The target site on transposon Tn3 resolvase posed a problem of mixed chemistry: its largely helical surface placed exposed methionine and leucine side chains among acidic and basic residues. A binder had to cover the nonpolar groups without stranding the neighbouring charges away from water or a partner.

Target sequence: MRLFGYARVSTSQQSLDLQVRALKDAGVKANRIFTDKASGSSTDREGLDLLRMKVEEGDVILVKKLDRLGRDTADMIQLIKEFDAQGVAVRFIDDGISTDGDMGQMVVTILSAVHRLNAGGS

Starting nanobody (VHH): QLQLVESGGGLVQAGGSLRLSCTASGSVELMGWFRQGPGKEREFVAYIRWSTGSTYYADSVKGRFTISRDNAKNTLYLQMNSLKSEDTAVYYCAAPGALPEDLPKVWGKGTRVTVSS

Nothing was tested at the bench; all structures and binding outcomes were computed. Numbering ran sequentially along each chain rather than by an antibody scheme.

In the starting model, binder L30, F34, Y47, P96 and K105 surrounded target M53, while binder F44, Y47 and Y56 covered target L50. Binder E29, R42 and R49 formed salt bridges with target R52, E56 and D49, respectively. Each round mutated the incumbent, the best binder design so far, and mutations were carried forward only if they improved on it.

## Round 1: L30N

L30N replaced a leucine that lay against target D49, R52 and M53. The variant was predicted to hold the target more loosely than the incumbent did. It could not be placed reliably, but a polar amide was probably a poor cover for the methionine.

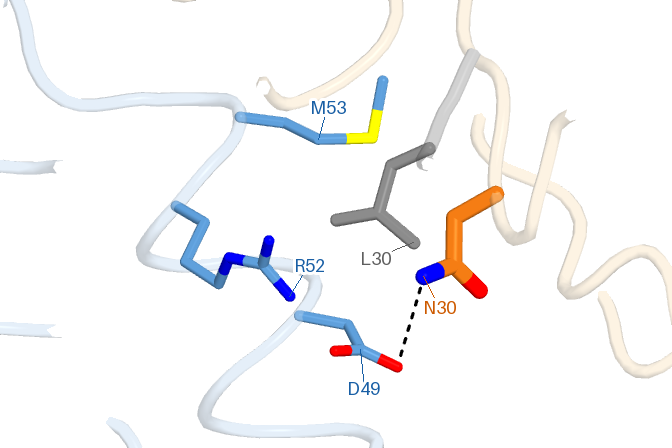
L30N beside target D49, R52 and M53, with the old side chain gray, the new one orange and target residues blue. These views use one predicted model apiece and draw its polar contacts as dashes; the text counts only contacts that most of the models share.

## Round 2: Y47D

Y47D exchanged a ring spanning target D49, L50 and M53 for a short acid. Predicted binding was worse than the incumbent's. The new contacts were uncertain; aspartate presumably gave up nonpolar coverage and repelled target D49.

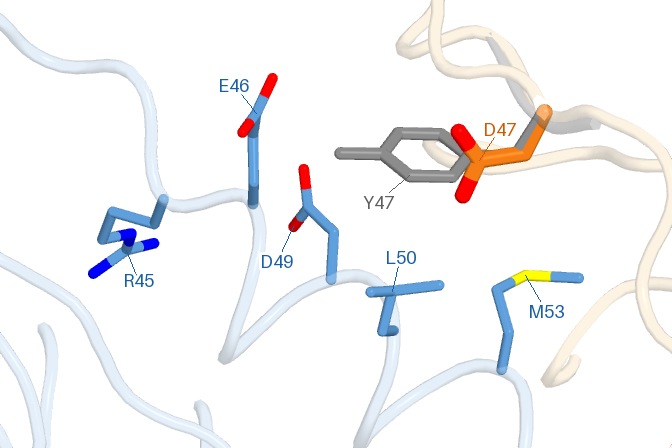
Y47D laid onto the earlier design's pose, with target R45, E46, D49, L50 and M53.

## Round 3: E29W and P104I

E29W replaced the salt-bridge partner of target R52, and P104I a proline that grazed target A85 and Q86. Computed binding deteriorated. No dependable pose emerged. Loss of the charge pair was a plausible cause, although the two mutations were not separated.

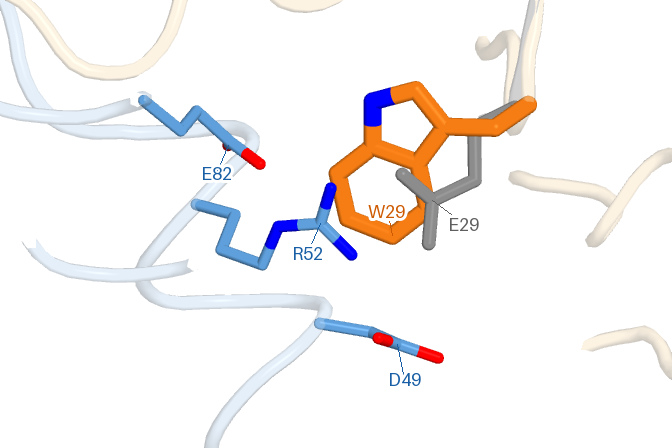
E29W superimposed on the earlier pose, with target D49, R52 and E82.

## Round 4: E29I

E29I put a branched hydrocarbon where glutamate had paired with target R52. Carrying it, the binder was expected to attach less firmly. Its placement was unresolved, but isoleucine had no charge to offer the arginine, which may explain the loss.

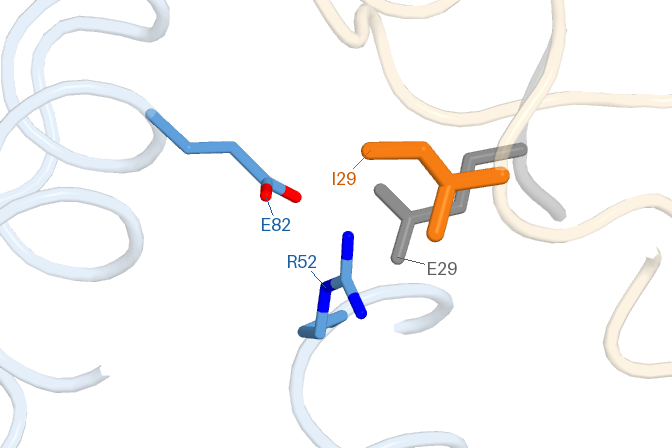
E29I with target R52 and E82.

## Round 5: K105D

K105D reversed the charge of a lysine that hydrogen-bonded to the backbone of target M53 and V55 and rested against M53 and Q86. Predicted binding dropped. The model settled on no clear arrangement; aspartate probably lacked both the reach and the hydrogen-bond donor needed for those backbone carbonyls.

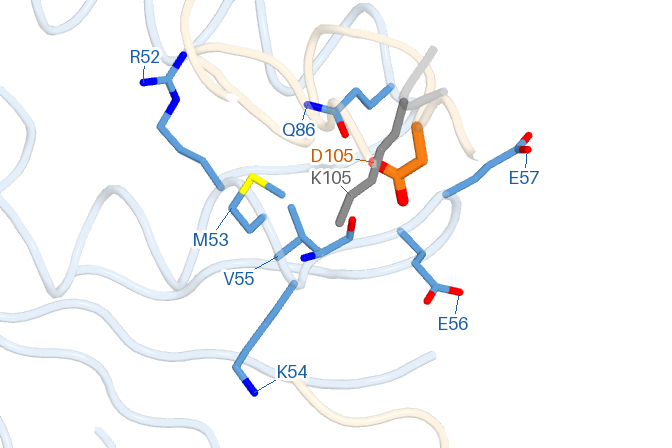
K105D overlaid on the earlier pose, with target residues including M53, V55, E56 and Q86.

## Round 6: G32Y

G32Y added a large ring at a glycine that only brushed target M53. The modelled complex weakened. No contacts could be assigned with confidence, though tyrosine may have crowded the binder residues already surrounding the methionine.

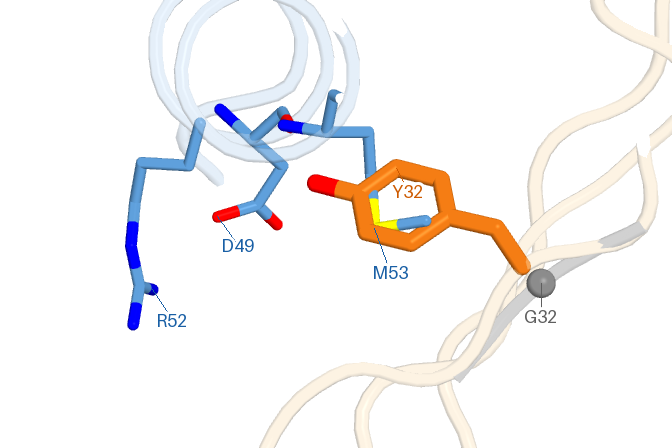
G32Y laid onto the earlier pose, with target D49, R52 and M53.

## Round 7: L30V

L30V shortened the leucine touching target D49, R52 and M53. The binder's predicted grip was looser than the incumbent's. The pose was uncertain, but since valine was also nonpolar, the result suggested that leucine's length or shape mattered.

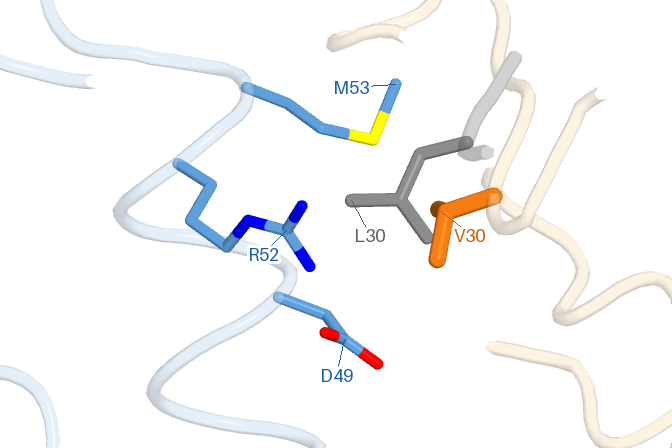
L30V with target D49, R52 and M53.

## Round 8: E29Q

E29Q converted the glutamate paired with target R52 into a neutral amide of similar size. The variant compared unfavorably with the incumbent in predicted binding. Although its contacts were unresolved, so conservative a mutation pointed to the negative charge as the useful feature.

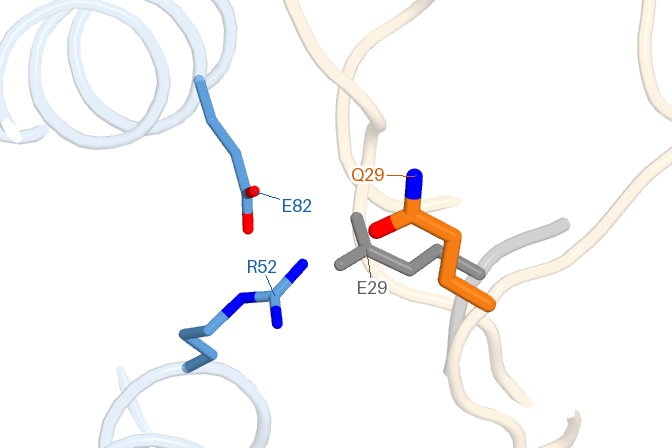
E29Q with target R52 and E82.

## Round 9: Y47R

Y47R substituted a flexible cation for the ring over target D49, L50 and M53. Computed binding declined, and no trustworthy pose was obtained. With both charges now disfavored here, the broad aromatic surface seemed more valuable than a possible salt bridge to target D49.

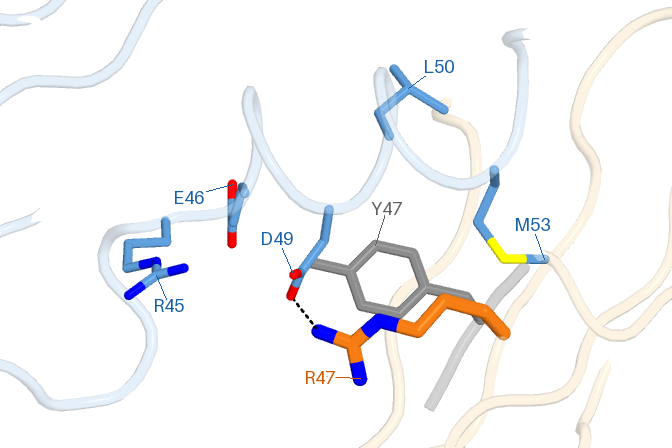
Y47R with target R45, E46, D49, L50 and M53.

## Round 10: L103K

L103K replaced a leucine in marginal contact with target A85. The binder was expected to attach more firmly, and this variant became the incumbent. Lysine likewise only skimmed target A85, so the contacts did not explain the gain.

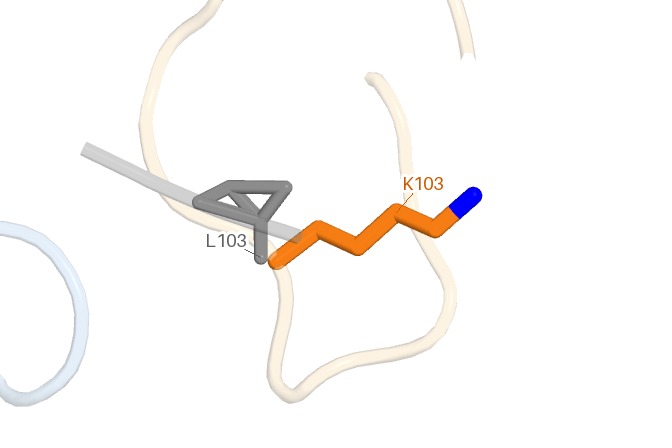
L103K, with no target residue near enough to be drawn.

## Round 11: L30R and G97T

L30R placed arginine at the leucine adjoining target D49, R52 and M53, while G97T enlarged a glycine that scarcely reached target R52 and E82. Predicted binding fell steeply. The complex could not be modelled confidently. Arginine may have crowded target M53 or repelled R52, and threonine may have strained the binder loop, but their effects could not be apportioned.

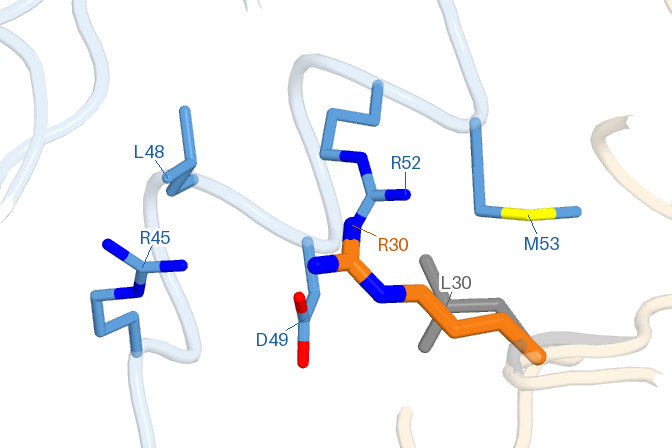
L30R superimposed on the earlier pose, with target R45, L48, D49, R52 and M53.

## Round 12: P96I and L99Y

P96I replaced a proline resting on target M53, and L99Y a leucine resting on target Q78. With both mutations the modelled complex strengthened, and both were carried forward.

Binder I96 contacted target R52 as well as M53, whereas Y99 made no consistent contact. The pose shifted: binder L30 lost touch with target R52, and binder R42 recovered the salt bridge to target E56 seen in the starting model. Binder K103 settled against target E82, though near the like charge of target R52. Fuller packing by isoleucine was a plausible contributor, but neither mutation was tried alone.

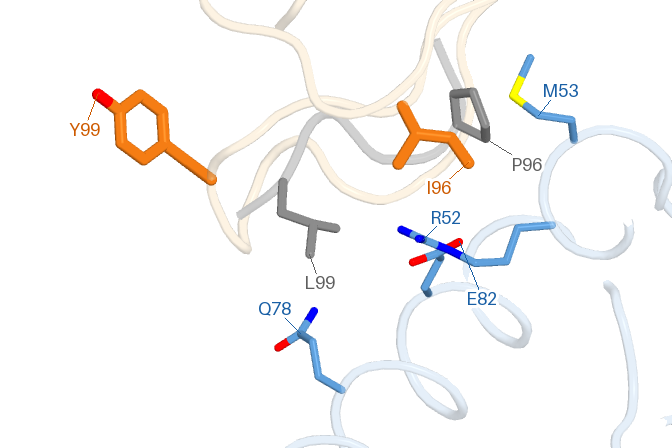
P96I and L99Y with target R52, M53, Q78 and E82.

## Round 13: K105R

K105R altered the lysine that now hydrogen-bonded to the backbone of target R52, M53 and V55 while lying against M53. The variant was predicted to hold on about as tightly as the incumbent, so lysine was retained.

Arginine kept the contacts with target M53 and V55, lost the bond to R52 and added a salt bridge to E56. Binder Y47 and W107 gained hydrogen bonds to target D49 and E56, respectively. These gains may have been offset by the lost bond and the cost of removing water from polar groups.

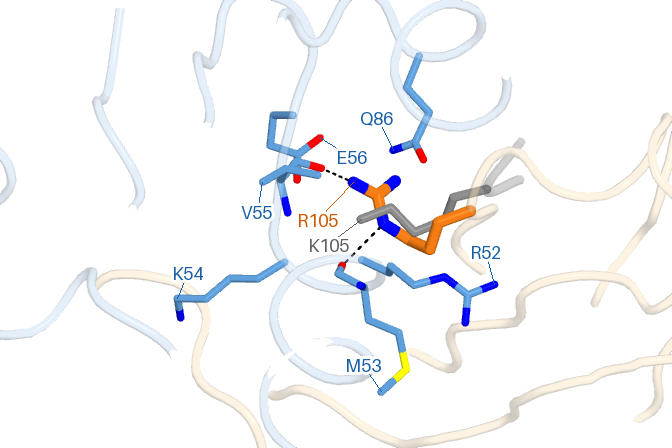
K105R with target R52, M53, K54, V55, E56 and Q86.

## Round 14: S54Y

S54Y enlarged a binder serine that made only glancing contact with target D44. Predicted binding was better, and the variant became the incumbent. The tyrosine lay against target T43 and E46 and hydrogen-bonded to E46, while binder Y47 gained a hydrogen bond to target D49. The ring probably extended the interface across a gap that serine could not span.

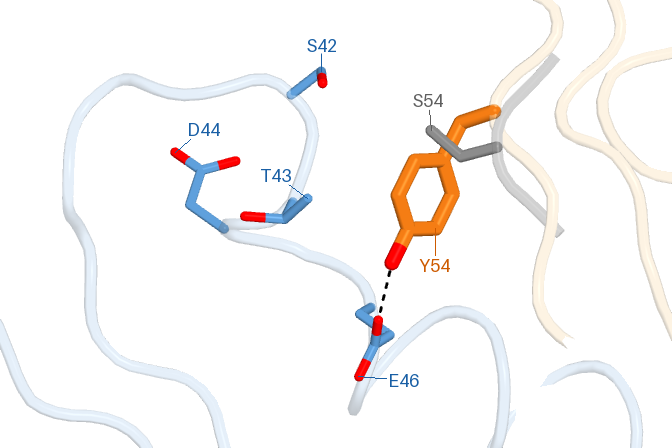
S54Y with target S42, T43, D44 and E46.

## Round 15: I96Y

I96Y introduced a ring where isoleucine sat against target R52 and M53. Computed binding deteriorated sharply. No reliable geometry resulted; a position that had accommodated proline and isoleucine was probably too confined for tyrosine.

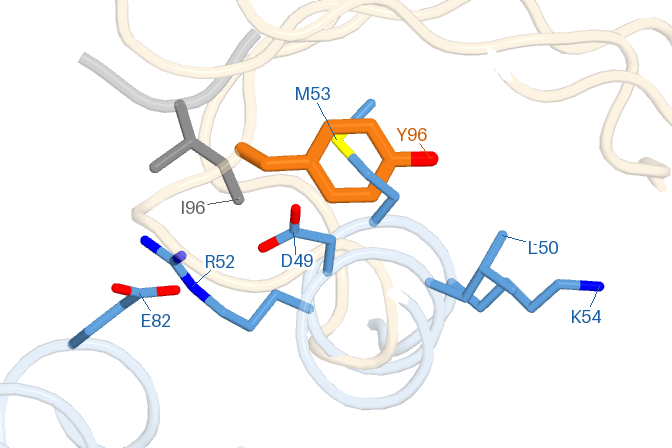
I96Y overlaid on the earlier pose, with target residues including D49, R52, M53 and E82.

## Round 16: L30V

L30V recurred in the current incumbent, where leucine touched target D49 and M53. The binder was expected to attach far less firmly. Valine reached only target M53; binder Y47 also lost its hydrogen bond to target D49, and binder Y56 its contact with target E46. The shorter side chain apparently unsettled neighbouring contacts as well as its own.

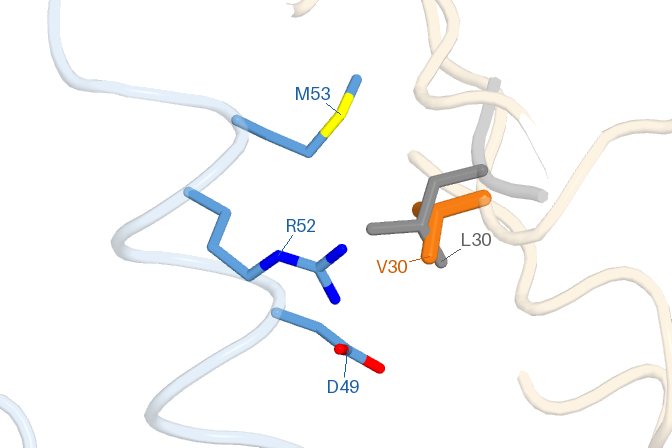
L30V beside target D49, R52 and M53.

## The resulting design and the target's preferences

The best design overall came from round 14 and carried S54Y, P96I, L99Y and L103K. Its interface was modelled confidently, and its predicted binding was far better than that of the starting nanobody.

Final sequence: QLQLVESGGGLVQAGGSLRLSCTASGSVELMGWFRQGPGKEREFVAYIRWSTGYTYYADSVKGRFTISRDNAKNTLYLQMNSLKSEDTAVYYCAAIGAYPEDKPKVWGKGTRVTVSS

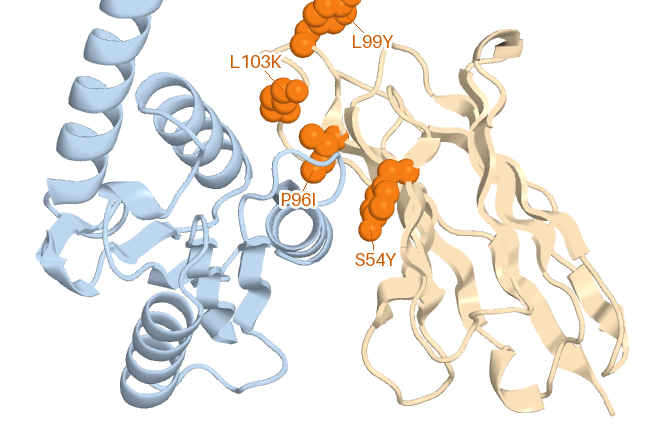
The whole final complex, with the target pale blue, the binder pale orange and side chains differing from the start as orange spheres.

The predictions favored a closely fitted nonpolar cover over target L50 and M53. On the binder, this meant leucine at 30, tyrosine at 47, glycine rather than a bulky ring at 32, and a compact aliphatic residue at 96, where isoleucine was introduced only together with L99Y. Binder F34, F44 and Y56 completed the cover but were never varied.

Around that core, the models preferred an acid at binder 29 facing target R52, and a long cationic donor, lysine or arginine, at binder 105 reaching the target backbone. Binder R42 and R49 supplied further salt bridges, whose importance was untested. At the rim, tyrosine at binder 54 added packing and a hydrogen bond, and lysine at binder 103 was favored for reasons that remained unclear.

The predictions argued against shortening binder L30 or making it polar, placing a charge at 47, removing the charge at 29, reversing it at 105, or forcing tyrosine into 32 or 96.